Target, an HTH cro/C1-type domain-containing protein from Pseudomonadota: MNALTNIQYINNEQGVPAFAVMPIATLNWLKEKANFSDPIETGIPESVAKLALLNDYSALRAWREHLGLTQAEVASRLGISQAAYSQHENSQTLRKSTRIKIATALGINSAQLDF

Starting minibinder, 63 residues: PSLDEIAPFPPGWFSLSKLAPLAAEVRRDFAASGGRDPSARRRYARARRLEVRVARLVRRRLQ

Computed backbone of the complex, before any changes:
């Protein structure tokens, strides 16, 4: 039996664990062994990942739809036509400078588009 | 329940516990097409890039 099977969980009403009961040494070990993926460091919400991984959306389209923006709205922020922006969303490659400009228009870091 | 649901992170943010089942699904789709479906290949490549990125973050935290 491994350390993870010795943890008791107390869930909130949505089924999300809110509390756990374990020795402090076990807690510290789990914190170090657990993948504390910092969502800010990865910067990719689950909904964006699902669109890109399950629906084959480009990173641009996945982020735009996650943020609730239209292509026209993003194009306006960039100072280009909607058709030109649509071409970026449908491209398999983007130059680094273009990715930076679009990330700025979306309010995210360009690394969050690089997947 | 995933570890990202225990920590004070916003709901729905991406984590390793969320990535693994998505990547498994993408791998099954890729295998089912025999690697011949362009969409399945693109999604597979994205999943691998995300896995590498998360693995690098895990290594840094364990150092």
């Amino acid at each position: 039996m491994n350390a993870l099977t010795n943890i008791q969980y107390i869930n909130n009403e949505q089924g999300v664990p809110a509390f756990a009961v374990m020795p402090i040494a076990t807690l510290n070990w789990l914190k170090e062994k657990a993948n504390f993926s910092d969502p800010i460091e990865t910067g990719i919400p689950e909904s964006v990942a699902k669109l890109a991984l399950l629906n084959d959306y480009s990173a641009l389209r996945a982020w735009r739809e996650h943020l609730g923006l239209t292509q026209a709205e993003v194009a306006s922020r960039l100072g280009i036509s909607q058709a030109a922006y649509s071409q970026h969303e449908n491209s398999q490659t983007l130059r680094k400078s273009t990715r930076i400009k679009i990330a700025t228009a979306l309010g995210i870091n360009s690394a969050q588009l690089d997947f | 329940p995933s570890l990202d649901e225990i920590a004070p992170f916003p709901p729905g943010w991406f984590s390793l516990s969320k990535l693994a089942p998505l990547a498994a699904e993408v791998r099954r789709d890729f295998a089912a097409s025999g690697g011949r479906d362009p969409s399945a290949r693109r999604r597979y490549a994205r999943a691998r890039r995300l896995e590498v990125r998360v693995a690098r973050l895990v290594r840094r935290r364990l150092q």

The site combined a hydrophobic surface (target I44, A49, L53, L54 and F115) with two acids, E46 and D56. The binder covered it with a loop and two helices. No binder was made or assayed; all structures and outcomes were computed. Each variant was built on the current lead, initially the starting design.

S39R+R43W changed binder helix 2, where S39 hydrogen-bonded to target D56, and R43 lay against target L53, L54 and D56 while bonding to the L53 backbone. Our model suggested that the pair severely hindered recognition. No reliable pose emerged, perhaps because the larger side chains disrupted the polar contacts around D56.

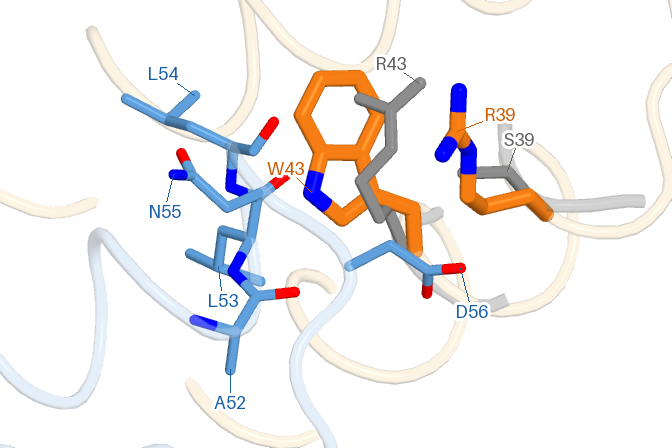
S39R+R43W overlaid on the earlier pose near target L53, L54 and D56, with old side chains gray, new ones orange and target residues blue. In every panel, a dashed line is a polar contact in that particular model; the text goes by what most predictions agree on, which may be fewer bonds.

R53I replaced a helix 2 arginine that touched target T42 and bonded to the A111 backbone. Taken alone, the variant was predicted to bind about as tightly as the current lead. Isoleucine met target F115, and binder L50 reached target I44, so new packing may have offset the lost hydrogen bond.

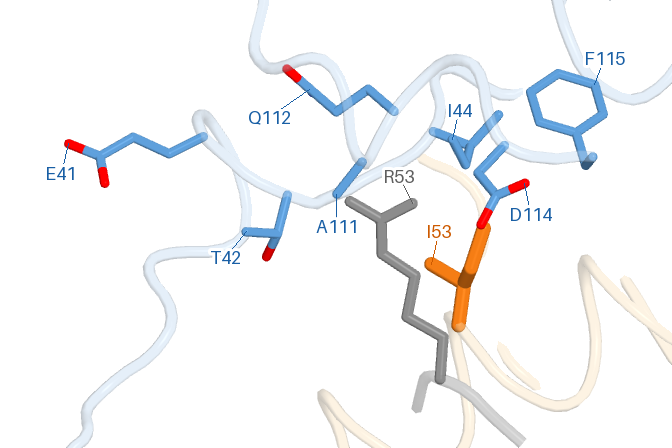
R53I among target T42, I44, A111 and F115.

E25L altered a helix 1 glutamate resting on target L54. With this replacement, the binder was expected to bind about equally well. The pose shifted and leucine found no lasting partner, suggesting that the original contact mattered little.

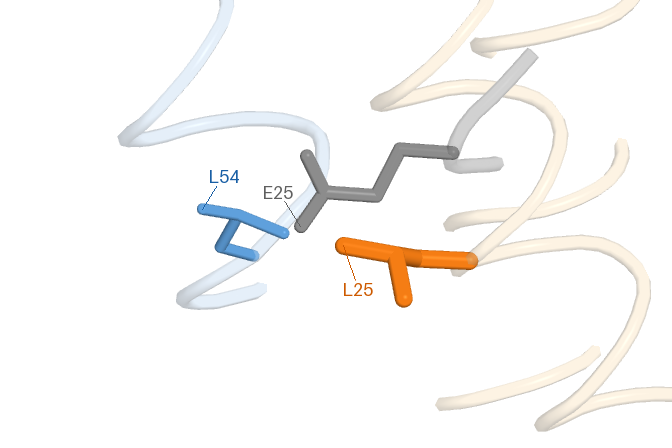
E25L beside target L54.

L22Y+V26W enlarged two helix 1 residues: L22 touched target K50, L53 and L54, and V26 touched target L53. Modelling indicated much poorer recognition. The binder could not be placed with confidence, and two aromatic rings may have been too bulky for this patch.

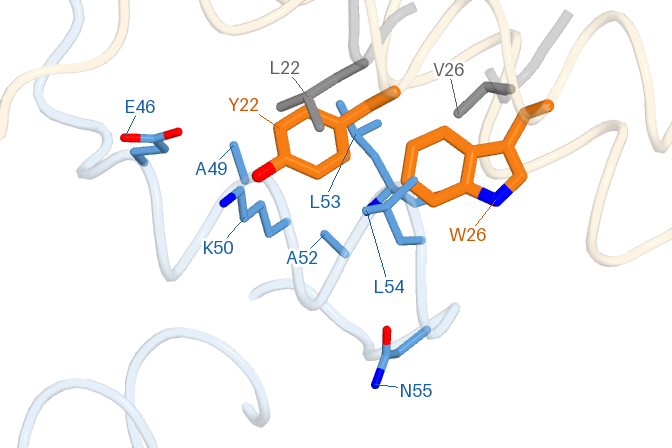
L22Y+V26W overlaid on the earlier pose near target K50, L53 and L54.

K18N+L57H replaced a helix 1 lysine salt-bridged to target E46 and a helix 2 leucine against target E41 and T42. Predicted binding stayed about level with the current lead. Binder N18 hydrogen-bonded to E46, H57 had no stable contact, and L50 gained target I44. The new contacts plausibly made up for those lost.

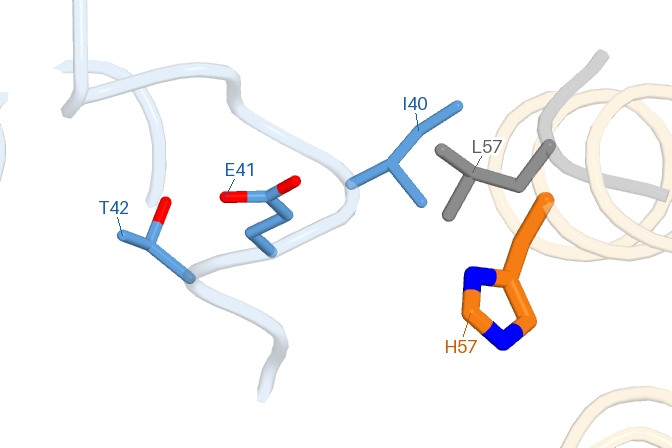
L57H near target I40, E41 and T42.

R42H+R43F removed two helix 2 arginines, the first salt-bridged to target D56 and the second contacting target L53, L54 and D56. With both replacements, the binder was expected to bind far worse. There was no dependable pose to inspect, but losing two positive charges beside an aspartate was a likely cause.

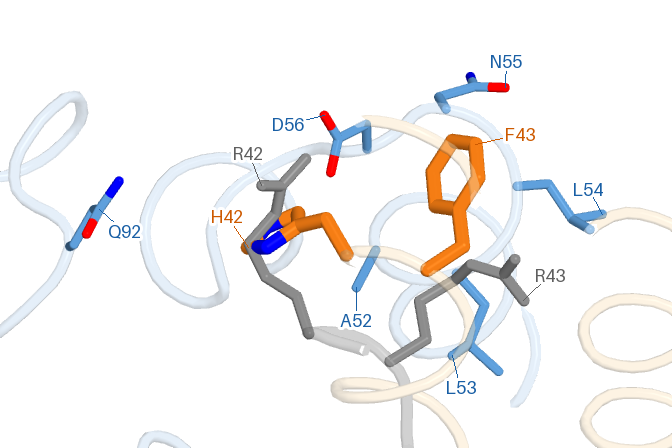
R42H+R43F with target L53, D56 and Q92.

G12H added a side chain to a loop glycine whose backbone bonded to that of target E46. Our model suggested little effect on recognition. In a shifted pose, histidine leaned on target P45 and binder R53 on target I44, possibly compensating for the missing backbone bond.

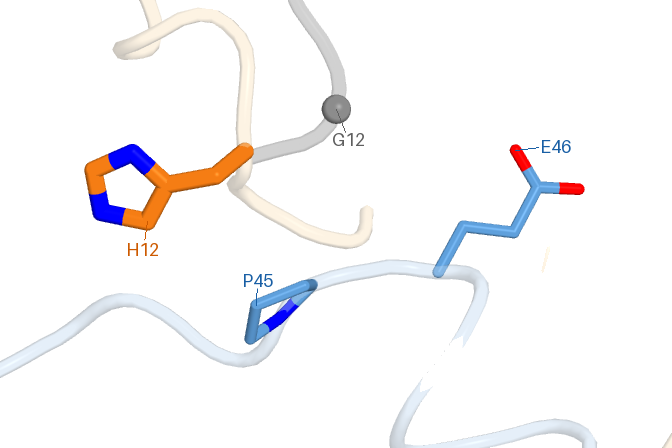
G12H beside target P45 and E46.

A47L+R53L placed two leucines in helix 2, where A47 only grazed target L53 and R53 contacted target T42 and A111. This variant was predicted to bind more tightly and became the current lead. The pose moved, bringing binder L47 onto target L53, and binder L50 and L53 onto target I44. Binder R46 switched its hydrogen bond from the backbone of target A52 to that of Y57, while R43 left target L54. Fuller hydrophobic coverage probably helped, though neither replacement was tried alone.

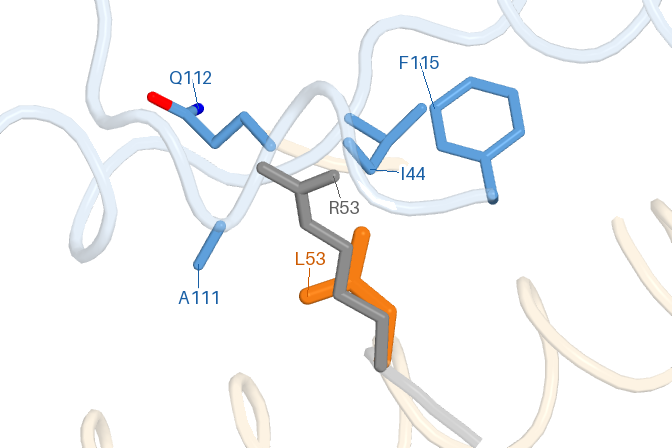
R53L near target I44, A111 and F115, with the old binder overlaid on the new pose.

R42H, now by itself, replaced an arginine that both packed against target D56 and formed a salt bridge with it. The resulting binder was expected to bind worse. Histidine touched target Q92 instead, and being shorter and mostly neutral, it probably could not replace the charge pairing.

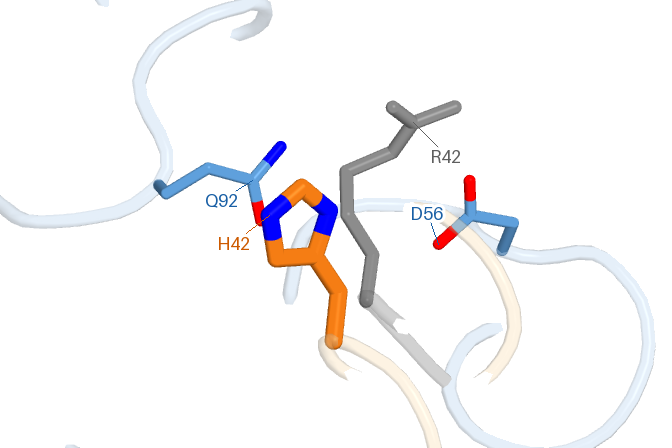
R42H with target D56 and Q92.

P11A+R60N changed a loop proline with no persistent target contact and a helix 2 arginine that brushed target D38, I40 and E41. Modelled recognition was essentially unchanged. Neither new residue engaged the target, although binder W13 gained target P39. Both positions seemed peripheral in this pose.

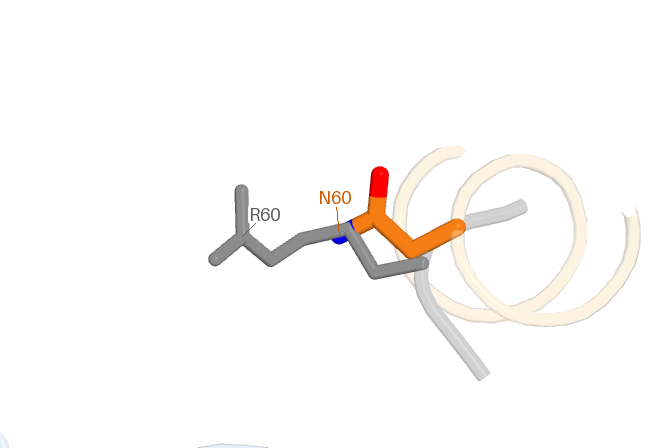
R60N with the old binder overlaid on the new pose and no target residue close enough to draw.

F14L shrank a loop residue that by then lay against target I44, P45, E46 and A49. Taken alone, it gave tighter predicted binding and was carried forward. Leucine packed against I44 and A49 and restored the backbone bond to I44 seen in the starting design. The pose shifted, and the backbone of binder R60 bonded to target N35. The smaller side chain may have let the loop settle more favorably.

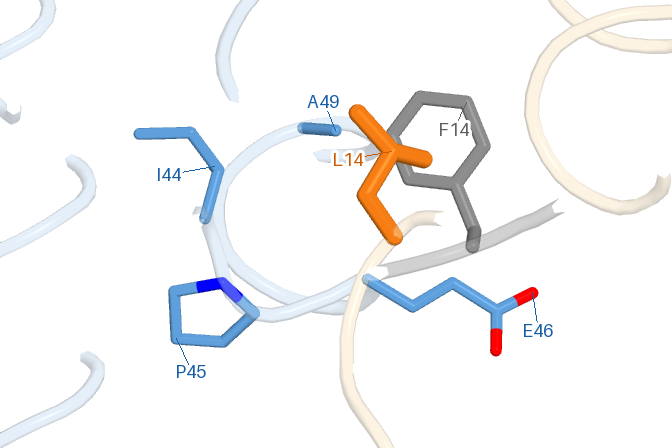
F14L among target I44, P45, E46 and A49.

R42Y+R60N replaced R42, salt-bridged to target D56, and R60, now hydrogen-bonded to target N35 and S37. With these replacements, weaker binding was expected. Tyrosine rested on target Q92, asparagine held no steady partner, and binder P10 gained target I40. The resemblance to R42H pointed to the lost salt bridge, though the R60 bonds could also have mattered.

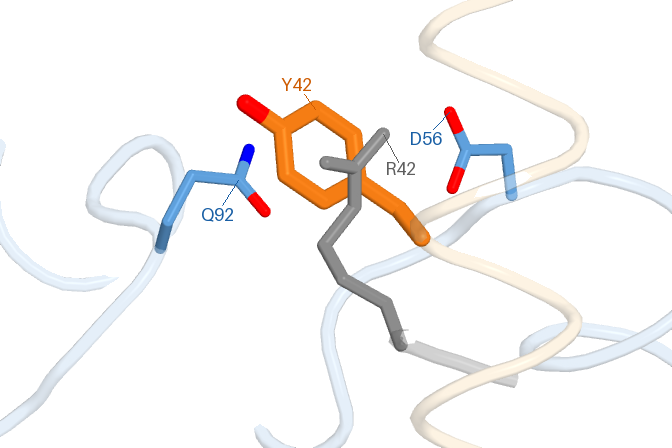
R42Y with target D56 and Q92.

K18E+L22Y reversed the charge paired with target E46 and enlarged the leucine covering target K50, L53 and L54. Our model suggested that this hindered recognition. Binder E18 sat near the like charge of E46, while Y22 hydrogen-bonded to E46 and kept K50 and L54 but left target L53. Binder R60 also lost its bond to target N35. Repulsion, poorer packing or both could have been responsible.

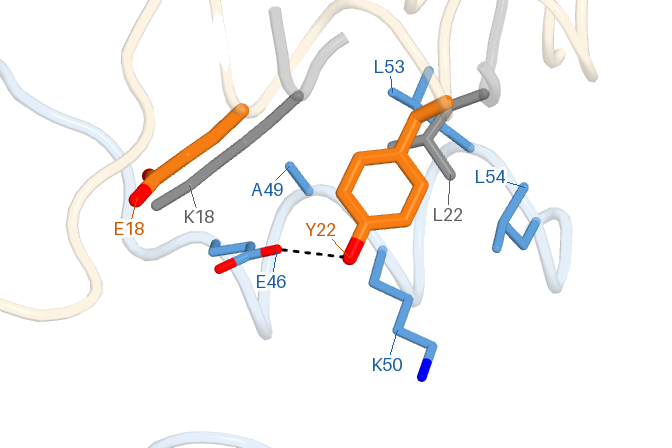
K18E+L22Y near target E46, K50, L53 and L54.

L50A+L53I changed two helix 2 leucines: binder L50 touched target I44, L53 and F115, and binder L53 touched I44. The variant was predicted to bind about as tightly as the current lead. Alanine only skimmed I44 and F115, but isoleucine packed against both, perhaps compensating. Elsewhere, binder W13 gained target W63, binder L57 gained target P39, and the R60 bond to target N35 disappeared.

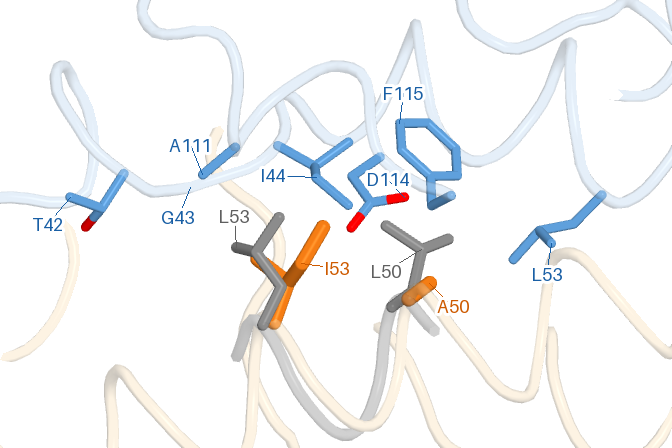
L50A+L53I among target I44, L53 and F115.

L16P+L53I replaced a helix 1 leucine without a stable target contact, along with the same binder L53 on target I44. With this pair, the binder was expected to bind better, and it became the current lead. Proline made no lasting contact and isoleucine still touched I44, so the contacts did not explain the gain, and neither replacement could be credited alone.

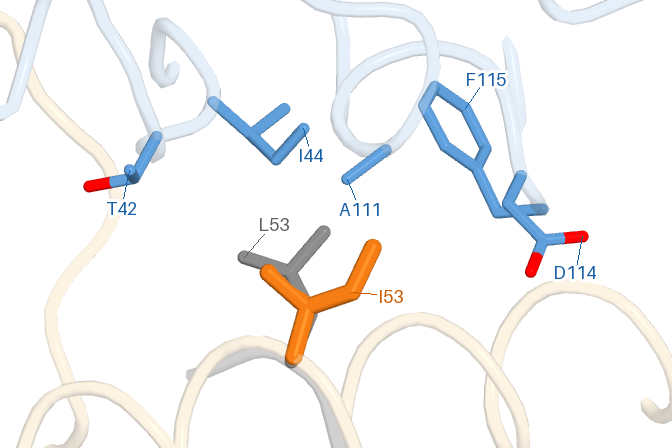
Binder L53I near target T42, I44 and F115.

W13Y+L14H altered the loop, where W13 spanned target P39, I40, G43, I44 and P45, and L14 packed against I44 and A49. Modelling indicated sharply impaired recognition. Tyrosine lost P39 and I40, while histidine kept the backbone bond to I44 but packed against target E46 and A49. A new salt bridge from binder R49 to target D114 did not rescue the variant. A polar ring at position 14 may have suited this surface poorly, though its effect was not isolated.

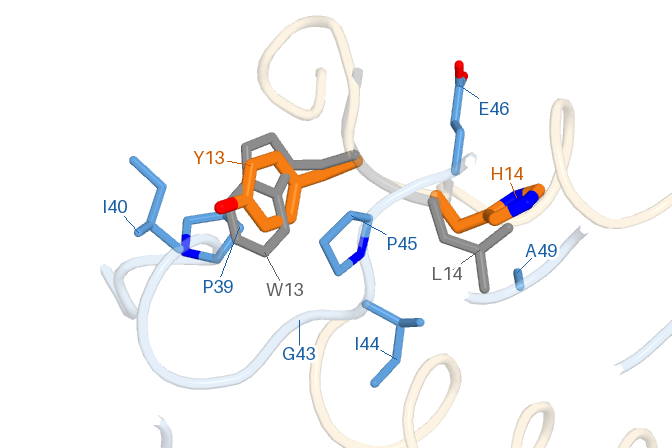
W13Y+L14H with target P39, I40, I44, E46 and A49.

W13V+V26I shrank that broadly contacting tryptophan and slightly enlarged the valine on target L53. Predicted affinity remained close to that of the current lead. Binder V13 touched only target G43, and I26 kept target L53. Binder R46, I53 and L57 gained contacts with target A52, F115 and E41, respectively, while E25 lost target L54 and R43 lost its bond to the target backbone. These exchanges may have balanced out.

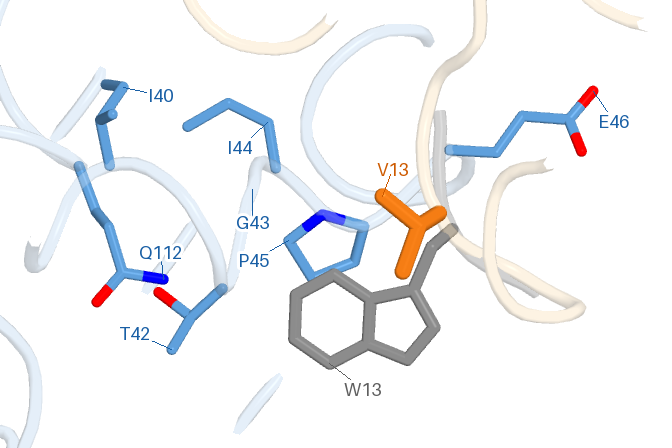
W13V near target I40, G43, I44 and P45.

L22K put a charge in place of the leucine against target K50, L53 and L54. With this replacement, the binder was expected to bind about equally well. Lysine retained K50 and L53 and formed a salt bridge with target E46, while binder R46 and R60 gained target A52 and S37, respectively. Its long aliphatic stem probably stood in for leucine.

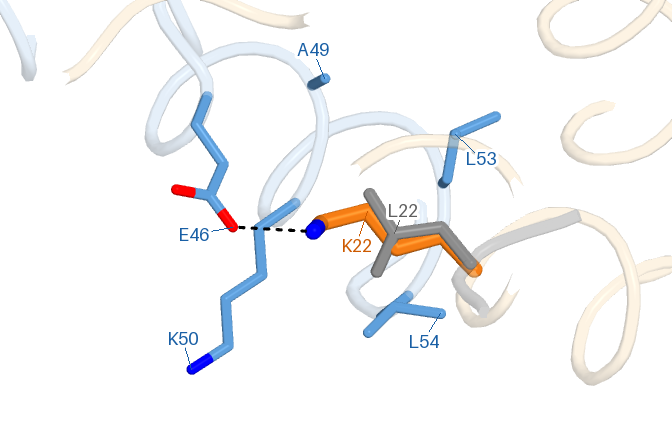
L22K among target E46, K50, L53 and L54.

The best design carried F14L+L16P+A47L+R53I, had a confidently modelled interface, and ranked far above the start in predicted binding: PSLDEIAPFPPGWLSPSKLAPLAAEVRRDFAASGGRDPSARRRYARLRRLEVIVARLVRRRLQ

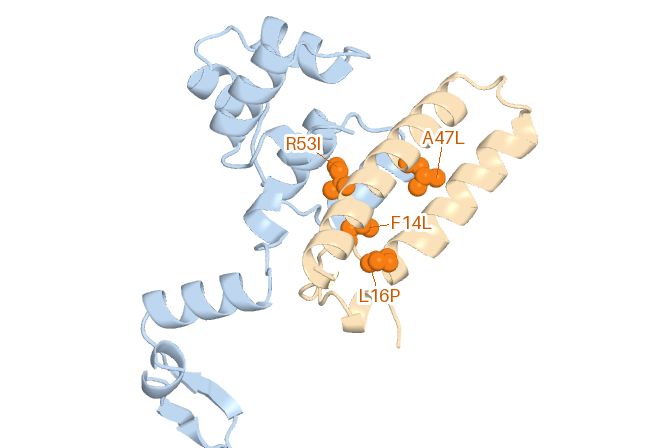
The whole final complex, with the target pale blue, the binder pale orange and side chains that differ from the start as orange spheres.

Overall, the predictions favored medium-sized aliphatic side chains over the target's hydrophobic surface: leucine at binder position 14 against target I44 and A49, leucine at 47 against target L53, and isoleucine or leucine at 53 against target I44. The gains involving 47 and 53 came only in paired replacements. Around this core, they favored loop backbone bonds to target I44 and E46, and arginines at binder 42, 43 and 46 beside target D56, with the clearest evidence for R42. Lysine or asparagine at binder 18 suited target E46.

Binder positions 12, 13, 25, 50 and 57 tolerated change in the combinations tried, and 22 accepted lysine as well as leucine. The predictions disfavored giving up R42, and also the combinations that put aromatic rings at 22, 26 or 43, an acid at 18, or histidine at 14.